The starting design is an antibody Fv that sits against a GAF domain-containing protein from Microbacteriaceae, mainly through its light chain (LC), with a little help from its heavy chain (HC).

Target: MGMTHTIRPSDPRLSRDRVLATDADMHELIELLLERANQRQVWLFVFDDAQRVVGPLMPMDDFPESPDGLVETDDLGLVSVPHVFVDRAGMVCEVLGAASIALVWERRGSEKFTAEDRAWARALAHEATEHGPRLRAQFVLHDTGLRQLTPDDYA

Starting design: VH: EVQLVESGAEVVKPGASVKMSCKASGYTFTDDDIHWIKQTPGQGLEWIGAINTGNGKVSYTQKFKVKATLTSDKSSSTAYMQLSSLTSEDSAVYFCARLNHKRRLLTDYWGQGTSVTVSS VL: DIVMTQSPASLTVSLGQRATISCRASKSSPLLLDLMVHWYQQRPGQPPKLLIYLGSVLKSGVPARFNGSGSGTDFTLNIHPVEEEDAATYYCQHKTTYLTTFGSGTKLEIK

Co-folded model of the target and the binder:
Amino acid sequence: MGMTHTIRPSDPRLSRDRVLATDADMHELIELLLERANQRQVWLFVFDDAQRVVGPLMPMDDFPESPDGLVETDDLGLVSVPHVFVDRAGMVCEVLGAASIALVWERRGSEKFTAEDRAWARALAHEATEHGPRLRAQFVLHDTGLRQLTPDDYA
Amino acid sequence: EVQLVESGAEVVKPGASVKMSCKASGYTFTDDDIHWIKQTPGQGLEWIGAINTGNGKVSYTQKFKVKATLTSDKSSSTAYMQLSSLTSEDSAVYFCARLNHKRRLLTDYWGQGTSVTVSS
Amino acid sequence: DIVMTQSPASLTVSLGQRATISCRASKSSPLLLDLMVHWYQQRPGQPPKLLIYLGSVLKSGVPARFNGSGSGTDFTLNIHPVEEEDAATYYCQHKTTYLTTFGSGTKLEIK
Repeated sequence: MGMTHTIRPSDPRLSRDRVLATDADMHELIELLLERANQRQVWLFVFDDAQRVVGPLMPMDDFPESPDGLVETDDLGLVSVPHVFVDRAGMVCEVLGAASIALVWERRGSEKFTAEDRAWARALAHEATEHGPRLRAQFVLHDTGLRQLTPDDYA
Repeated sequence: EVQLVESGAEVVKPGASVKMSCKASGYTFTDDDIHWIKQTPGQGLEWIGAINTGNGKVSYTQKFKVKATLTSDKSSSTAYMQLSSLTSEDSAVYFCARLNHKRRLLTDYWGQGTSVTVSS
Repeated sequence: DIVMTQSPASLTVSLGQRATISCRASKSSPLLLDLMVHWYQQRPGQPPKLLIYLGSVLKSGVPARFNGSGSGTDFTLNIHPVEEEDAATYYCQHKTTYLTTFGSGTKLEIK
């Protein structure tokens, strides 16, 4: 049974002024905004120095099944897709005056992490450490809710 | 207030060179790149290149790599562009623009433009 | 390289109506391409100025009647209601750290 009520835009838990100091704060906000999976896409969340969400909601649905392939780019040359993603996320942070991000991997299925979930999370965490903005957290949005991937989940 | 003030209009002969200036004020000149953009009727805006005013490193679009030379002078907070071997196709308005150091993908302040007319 | 194609090349809109300007990227890039699109306004005799960035975020001081949207390869600037001061040429831009490409421009005239 799905939700019986839509969360109102005026819900104070959805305020742009809300400080998301903890992983639990981010989990709550993201789950209220996104609810549950209905397609395969990844969401970029960007935070200011006060740990408030800034910018628009940013879904992207054109990423490959595996993070391992290379792609030719006009500006970066031949690099991995995770490399491109982190480079672009850094640019978004520069434009918005922010320095930290969180990622939400939306896909149909259960709360059990798949090999794909773990591979993507590992690749993005590695690239963010090498040259990206600070990655605060990663999550999987699945058929019934949101579950956090921690470093132990994808090591 | 951030301002970029460009040098005045130029009427020049084919084959000559022209050097135009872009004087910056209201911010720390060496913090932000200066970009140069050509505007012609029908072709719109074309990016020429940019100079890192802190270290002098330049980059150019391939089309302009031989045509344009970008320099800057930290002491006067001024960026320069020289165009060489002028032809009628170089007649245009040339803008300088600042790439904002806090929001590096945005050219947020533009000069008023330098008009160059190449005529015999 | 990515080519940004704008349409229409010009349009005339009655005061108070809606102007719709389109910009199309020549190819899709993995992830975040639509976040690298910006819109500029150039009034006659003036330099271009930034209007909208990251596809949809209004620069400080830009009236709410301007709206940017789009994803993938297709991006739209809407102006509603159109006012006399909006007569200008509008450019979309794709910008990364190393590459900058402008659209060909759309001239908006007010009747």

Residues are numbered sequentially along each chain, not by an antibody scheme. All structures and effects on binding here come from prediction, not from laboratory tests.

LC Leu31, Leu32, Leu35, Met36, Tyr53 and Leu54, with HC Leu106, cover a largely hydrophobic surface that includes target Met58 and Met60 on a loop and Phe85, Met91, Val92 and Val95 on a helix. Nearby, LC Lys27 forms a salt bridge with target Asp74, and LC Thr96 hydrogen-bonds to target Asp75. Each variant is compared with the reference, the best design so far.

## HC R104G

The first variant, HC R104G, is predicted to bind more weakly than the reference. In CDR-H3, Arg104 only grazes target Glu94, yet with glycine the complex cannot be placed reliably. Lost charge or a looser loop may be responsible.

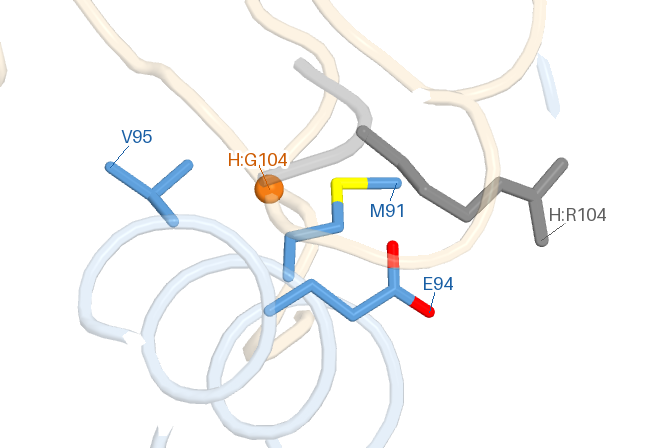
HC R104G laid onto the reference pose near target Met91, Glu94 and Val95, with the old side chain gray, the new residue orange and the target blue. Each close-up shows one of several predicted models, with close polar atoms joined by dashes; the description keeps to bonds found in a majority of the models.

## HC R103Q/R104Y, LC S56D

With HC R103Q/R104Y and LC S56D applied, predicted binding is reduced. The CDR-H3 arginines skim the region around target Glu94, and LC Ser56 brushes target Pro56. The variant's pose is uncertain, but a more negative binder may suit this acidic target poorly.

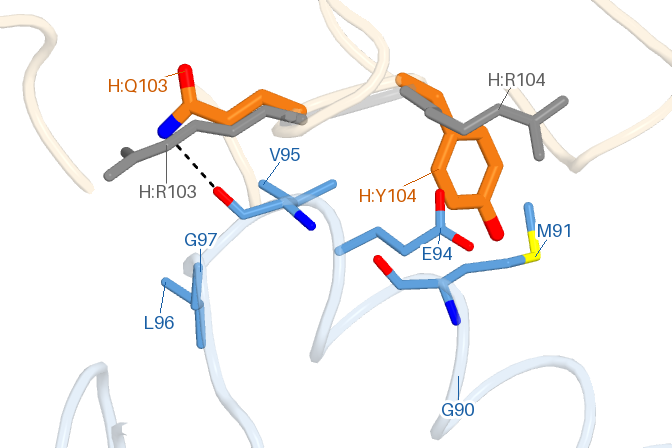
HC R103Q/R104Y near target Glu94, Val95 and Gly97.

## HC L106Y, LC L54F/Y98H

For HC L106Y with LC L54F/Y98H, the prediction flags an affinity loss. Both leucines rest on target Val95, and LC Tyr98 lies against target Asp75 and Leu76. Aromatic rings might crowd the helix, but no dependable pose emerges and no swap can be singled out.

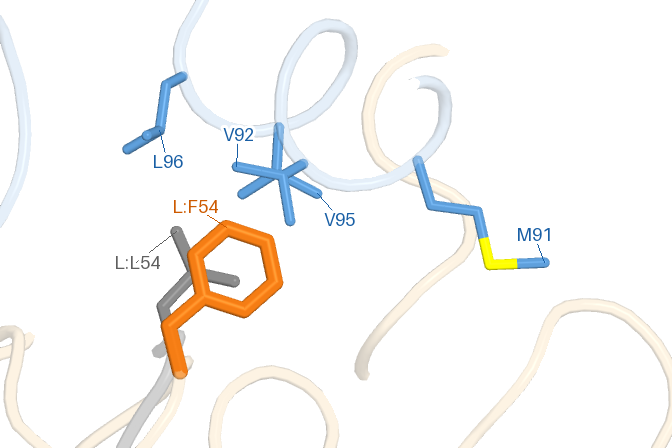
LC L54F near target Val92, Val95 and Leu96.

## LC T96S

The LC T96S swap reduces computed affinity. In CDR-L3, Thr96 hydrogen-bonds to target Asp75 and touches target Met91. Serine keeps the hydroxyl but lacks the methyl, so packing may suffer, though its placement is too uncertain to tell.

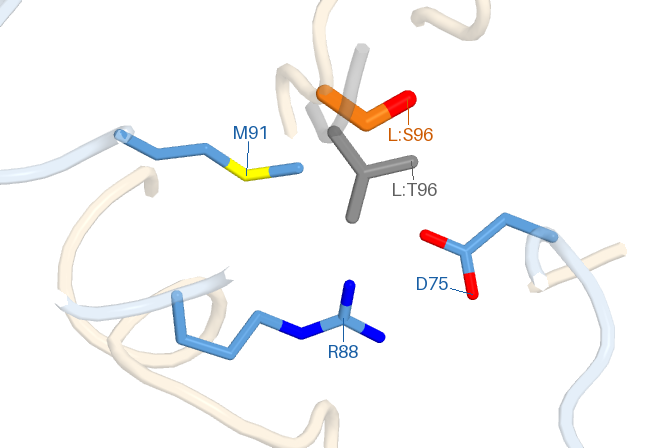
LC T96S laid onto the reference pose near target Asp75, Arg88 and Met91.

## LC V57I

Next comes LC V57I, which is expected to bind more weakly than the reference. Val57 in CDR-L2 sits against target Pro56. Isoleucine may be too bulky, but there is no trustworthy pose to check. The starting design remains the reference.

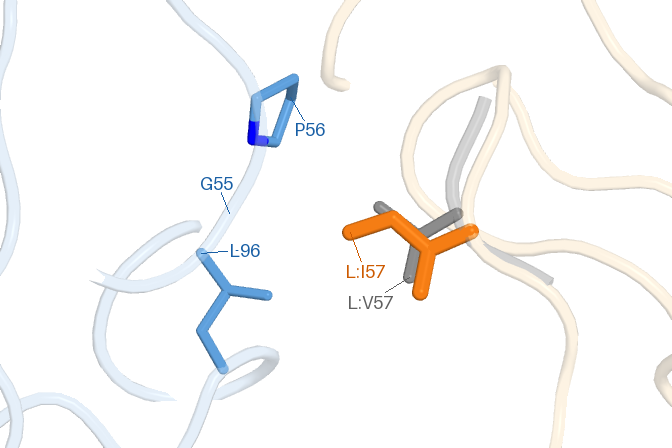
LC V57I near target Gly55, Pro56 and Leu96.

## LC D34Y

With LC D34Y applied, predicted binding is greatly enhanced. Asp34 in CDR-L1 has no lasting contact, whereas tyrosine packs against target Pro59 and hydrogen-bonds to its backbone. Aromatic rings pair well with proline, and this new anchor probably explains the gain. The variant becomes the reference.

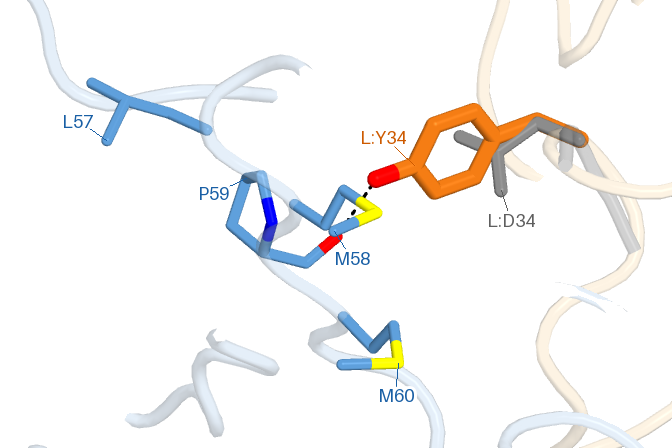
LC D34Y near target Met58, Pro59 and Met60.

## LC P30G

For LC P30G, the prediction flags an affinity gain. Pro30 in CDR-L1 rests on target Val71 and Val81, while glycine merely brushes target Val84. The contacts do not explain the gain, although a freer backbone may let the loop settle better. The swap is kept.

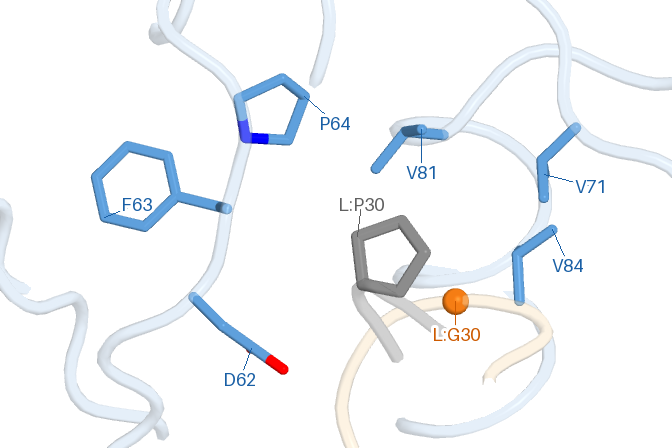
LC P30G near target Val71, Val81 and Val84.

## LC L31G/T97R

The LC L31G/T97R swaps enhance modelled affinity. Glycine gives up leucine's packing on target Met60, Phe63, Val81 and Phe85, keeping only a faint touch on Met60. LC Thr97 hardly reaches target Met91, but arginine packs against it, forms salt bridges with target Asp87 and Glu94, and hydrogen-bonds to the Asp87 backbone. That network plausibly outweighs the lost packing, though neither swap is tested alone. Both carry forward.

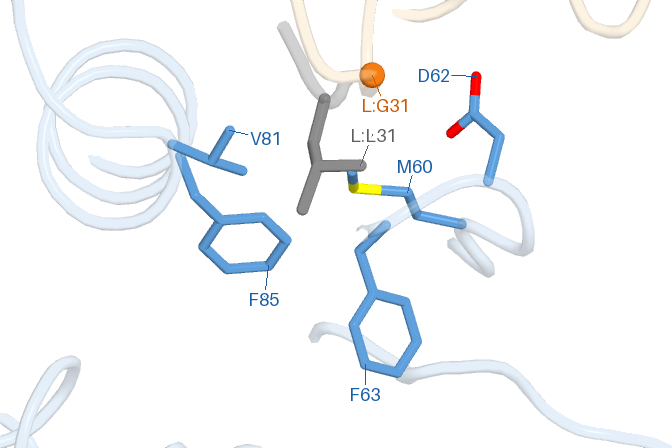
LC L31G near target Met60, Phe63, Val81 and Phe85.

## HC K102S, LC V57E/T96R

Combining HC K102S with LC V57E/T96R gives a variant predicted to bind about as strongly as the reference. HC position 102 stays out of contact, and LC Glu57 packs on target Pro56 as valine does. LC Arg96 trades threonine's hydrogen bond to target Asp75 for a salt bridge with Asp74, while LC Lys27 loses its own bridge there. HC Leu105 gains contact with target Val95. Gains and losses may cancel, and the reference stands.

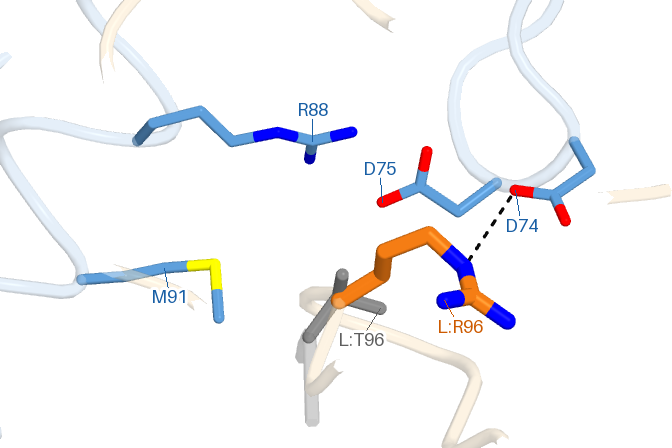
LC T96R near target Asp74, Asp75, Arg88 and Met91.

## HC K102S, LC G55V/T96R

With HC K102S and LC G55V/T96R applied, computed binding is enhanced. HC Ser102 now grazes target Glu94 and Gly97, while LC position 55 makes no stable contact before or after. LC Arg96 again bridges to target Asp74, despite lying near the like-charged target Arg88.

The binder shifts: LC Asp1, Ile2 and Lys27 leave target Asp74, HC Arg104 gains a backbone-to-backbone hydrogen bond with target Glu94, and HC Leu105 packs on target Met91 and Val95. Closer engagement of CDR-H3 may explain the gain. The contrast with the previous variant could reflect adding LC Val55 or retaining LC Val57. All three swaps are kept.

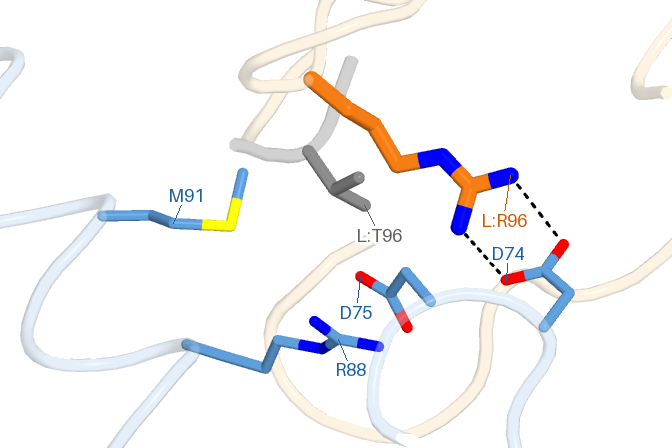
LC T96R in this variant, with target Asp74, Asp75, Arg88 and Met91.

## LC M36R/R97E

For LC M36R/R97E, the prediction flags a large affinity loss. LC Met36 nestles against target Met91, Val92 and Val95, contacts that arginine abandons. LC Glu97 loses the bridges to target Asp87 and Glu94 and is probably repelled by them. The pose moves, and HC Arg104 loses its backbone bonds to the helix.

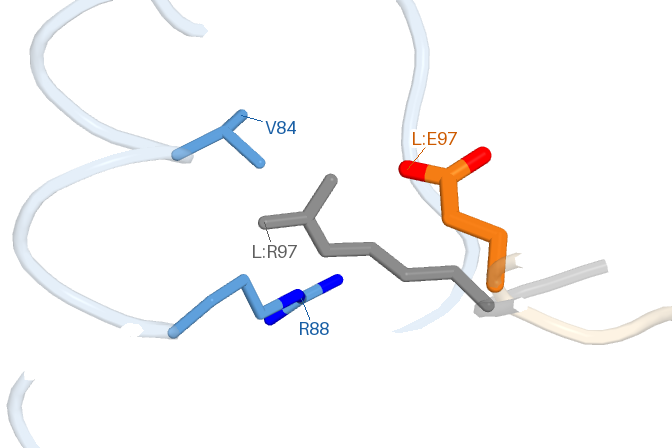
LC R97E near target Val84 and Arg88, with the old binder laid onto the new pose.

## LC L35V/L54F/S56R

The LC L35V/L54F/S56R swaps sharply reduce predicted affinity. The shorter LC Val35 keeps target Val92 but loses Met58. LC Phe54 exchanges target Pro56 for Val92, and LC Arg56 loses serine's light touch on Pro56. The binder shifts and HC Arg104's backbone bonds break, suggesting that the reshaped surface fits poorly.

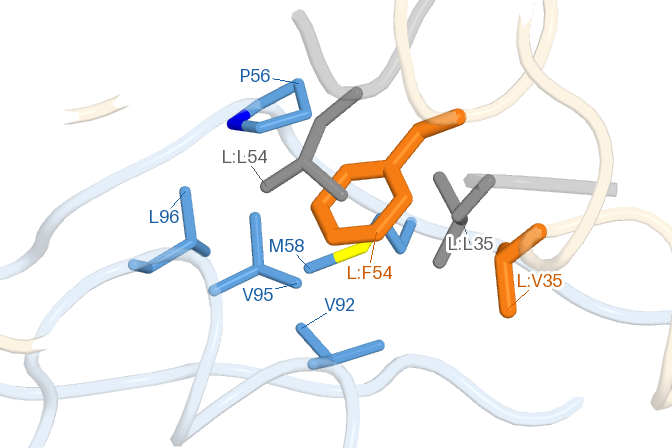
LC L35V/L54F near target Pro56, Met58, Val92 and Val95.

## LC R97Y

Evaluated alone, LC R97Y is predicted to give weaker binding than the reference. Tyrosine scarcely reaches target Met91 and cannot replace arginine's salt bridges to target Asp87 and Glu94. This single swap is the clearest evidence for the value of arginine here.

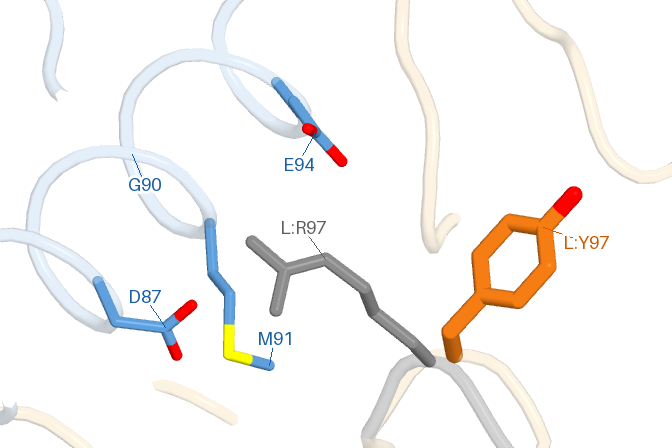
LC R97Y near target Asp87, Met91 and Glu94.

## LC M36F/R96Q

With LC M36F/R96Q applied, modelled binding is greatly reduced. Phenylalanine keeps target Met91 and Val92 but trades Val95 for Arg88, and glutamine forfeits the bridge to target Asp74. LC Arg97 gains a bridge to target Asp75, but HC Arg104 loses its backbone bonds. The rigid ring, the lost charge or both may be responsible.

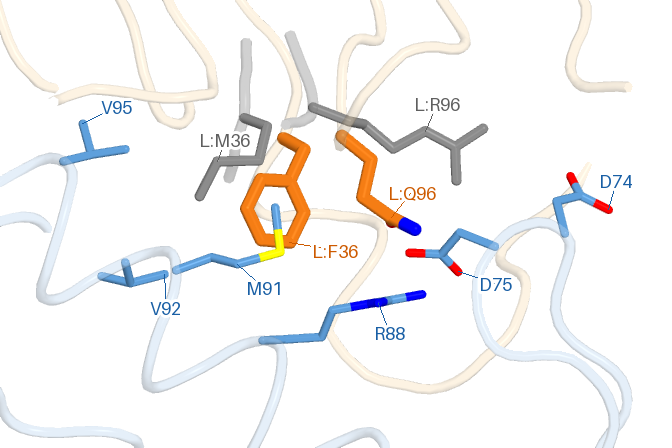
LC M36F/R96Q near target Asp74, Arg88, Met91 and Val95.

## HC V58T, LC S29L/K59Y

For HC V58T with LC S29L/K59Y, the prediction flags an affinity gain. These positions, in CDR-H2, CDR-L1 and CDR-L2, make no persistent target contact before or after. LC Arg97 regains its hydrogen bond to the backbone of target Asp87, but the contacts otherwise leave the gain unexplained. This variant becomes the reference.

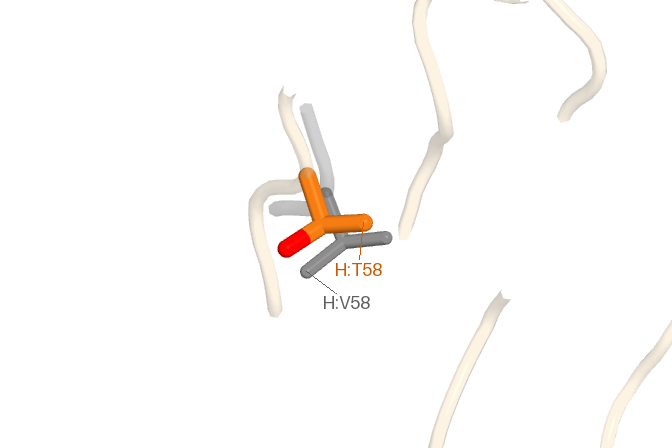
HC V58T, with no target residue close enough to draw.

## HC R104K, LC G31F/R97L

The HC R104K and LC G31F/R97L swaps sharply reduce expected affinity. Lysine loses HC Arg104's backbone bonds to target Glu94 and Val95 and its salt bridge with Glu94. Leucine loses the entire LC Arg97 network. LC Phe31 packs on target Met60, Phe63 and Phe85, which glycine mostly leaves bare, but this apparently cannot compensate.

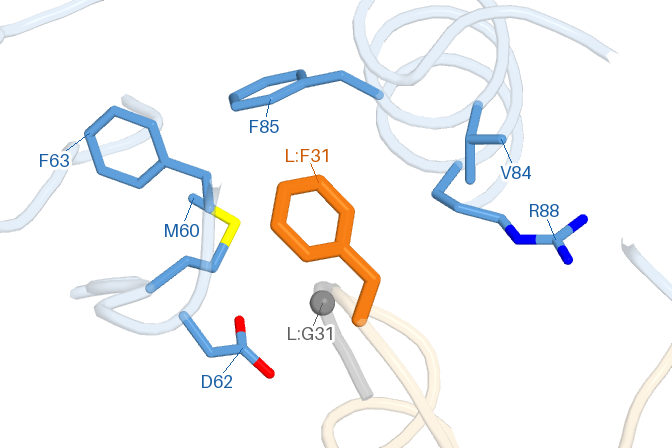
LC G31F near target Met60, Phe63 and Phe85.

## What the target wants

The best design carries HC V58T/K102S and LC S29L/P30G/L31G/D34Y/G55V/K59Y/T96R/T97R. It is predicted to bind far better than the start, with a confidently modelled interface.

Final design: VH: EVQLVESGAEVVKPGASVKMSCKASGYTFTDDDIHWIKQTPGQGLEWIGAINTGNGKTSYTQKFKVKATLTSDKSSSTAYMQLSSLTSEDSAVYFCARLNHSRRLLTDYWGQGTSVTVSS VL: DIVMTQSPASLTVSLGQRATISCRASKSLGGLLYLMVHWYQQRPGQPPKLLIYLVSVLYSGVPARFNGSGSGTDFTLNIHPVEEEDAATYYCQHKRRYLTTFGSGTKLEIK

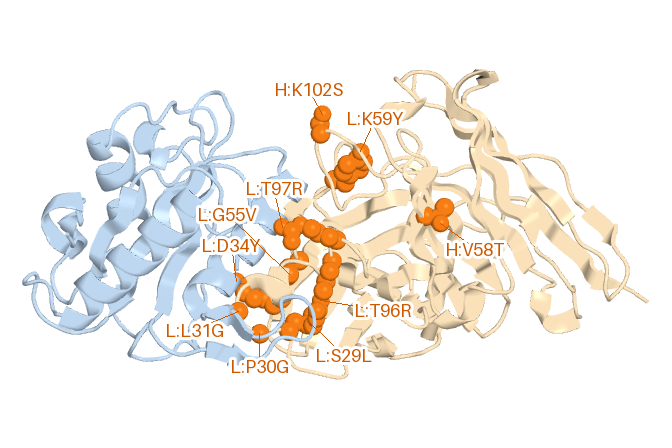
The final complex, with the target pale blue, the binder pale orange and side chains that differ from the start as orange spheres.

The predictions favor a hydrophobic center held by polar anchors. The best-supported anchors are tyrosine at LC 34, against target Pro59, and arginine at LC 97, between target Asp87 and Glu94. Arginines at HC 104 and LC 96, facing target Glu94 and Asp74 respectively, also appear useful, though that evidence comes mostly from combined swaps.

In the center, the predictions favor keeping LC Leu35, Met36, Leu54 and Val57 and HC Leu105 and Leu106 over target Pro56, Met58, Met91, Val92 and Val95. Glycine is favored at LC 30 and tolerated at LC 31 alongside LC Arg97. They disfavor removing the positive charge at LC 97, combinations that put charge at LC 36 or aromatic bulk at LC 36 or 54, and changes that pull the CDR-H3 backbone off the end of the target helix.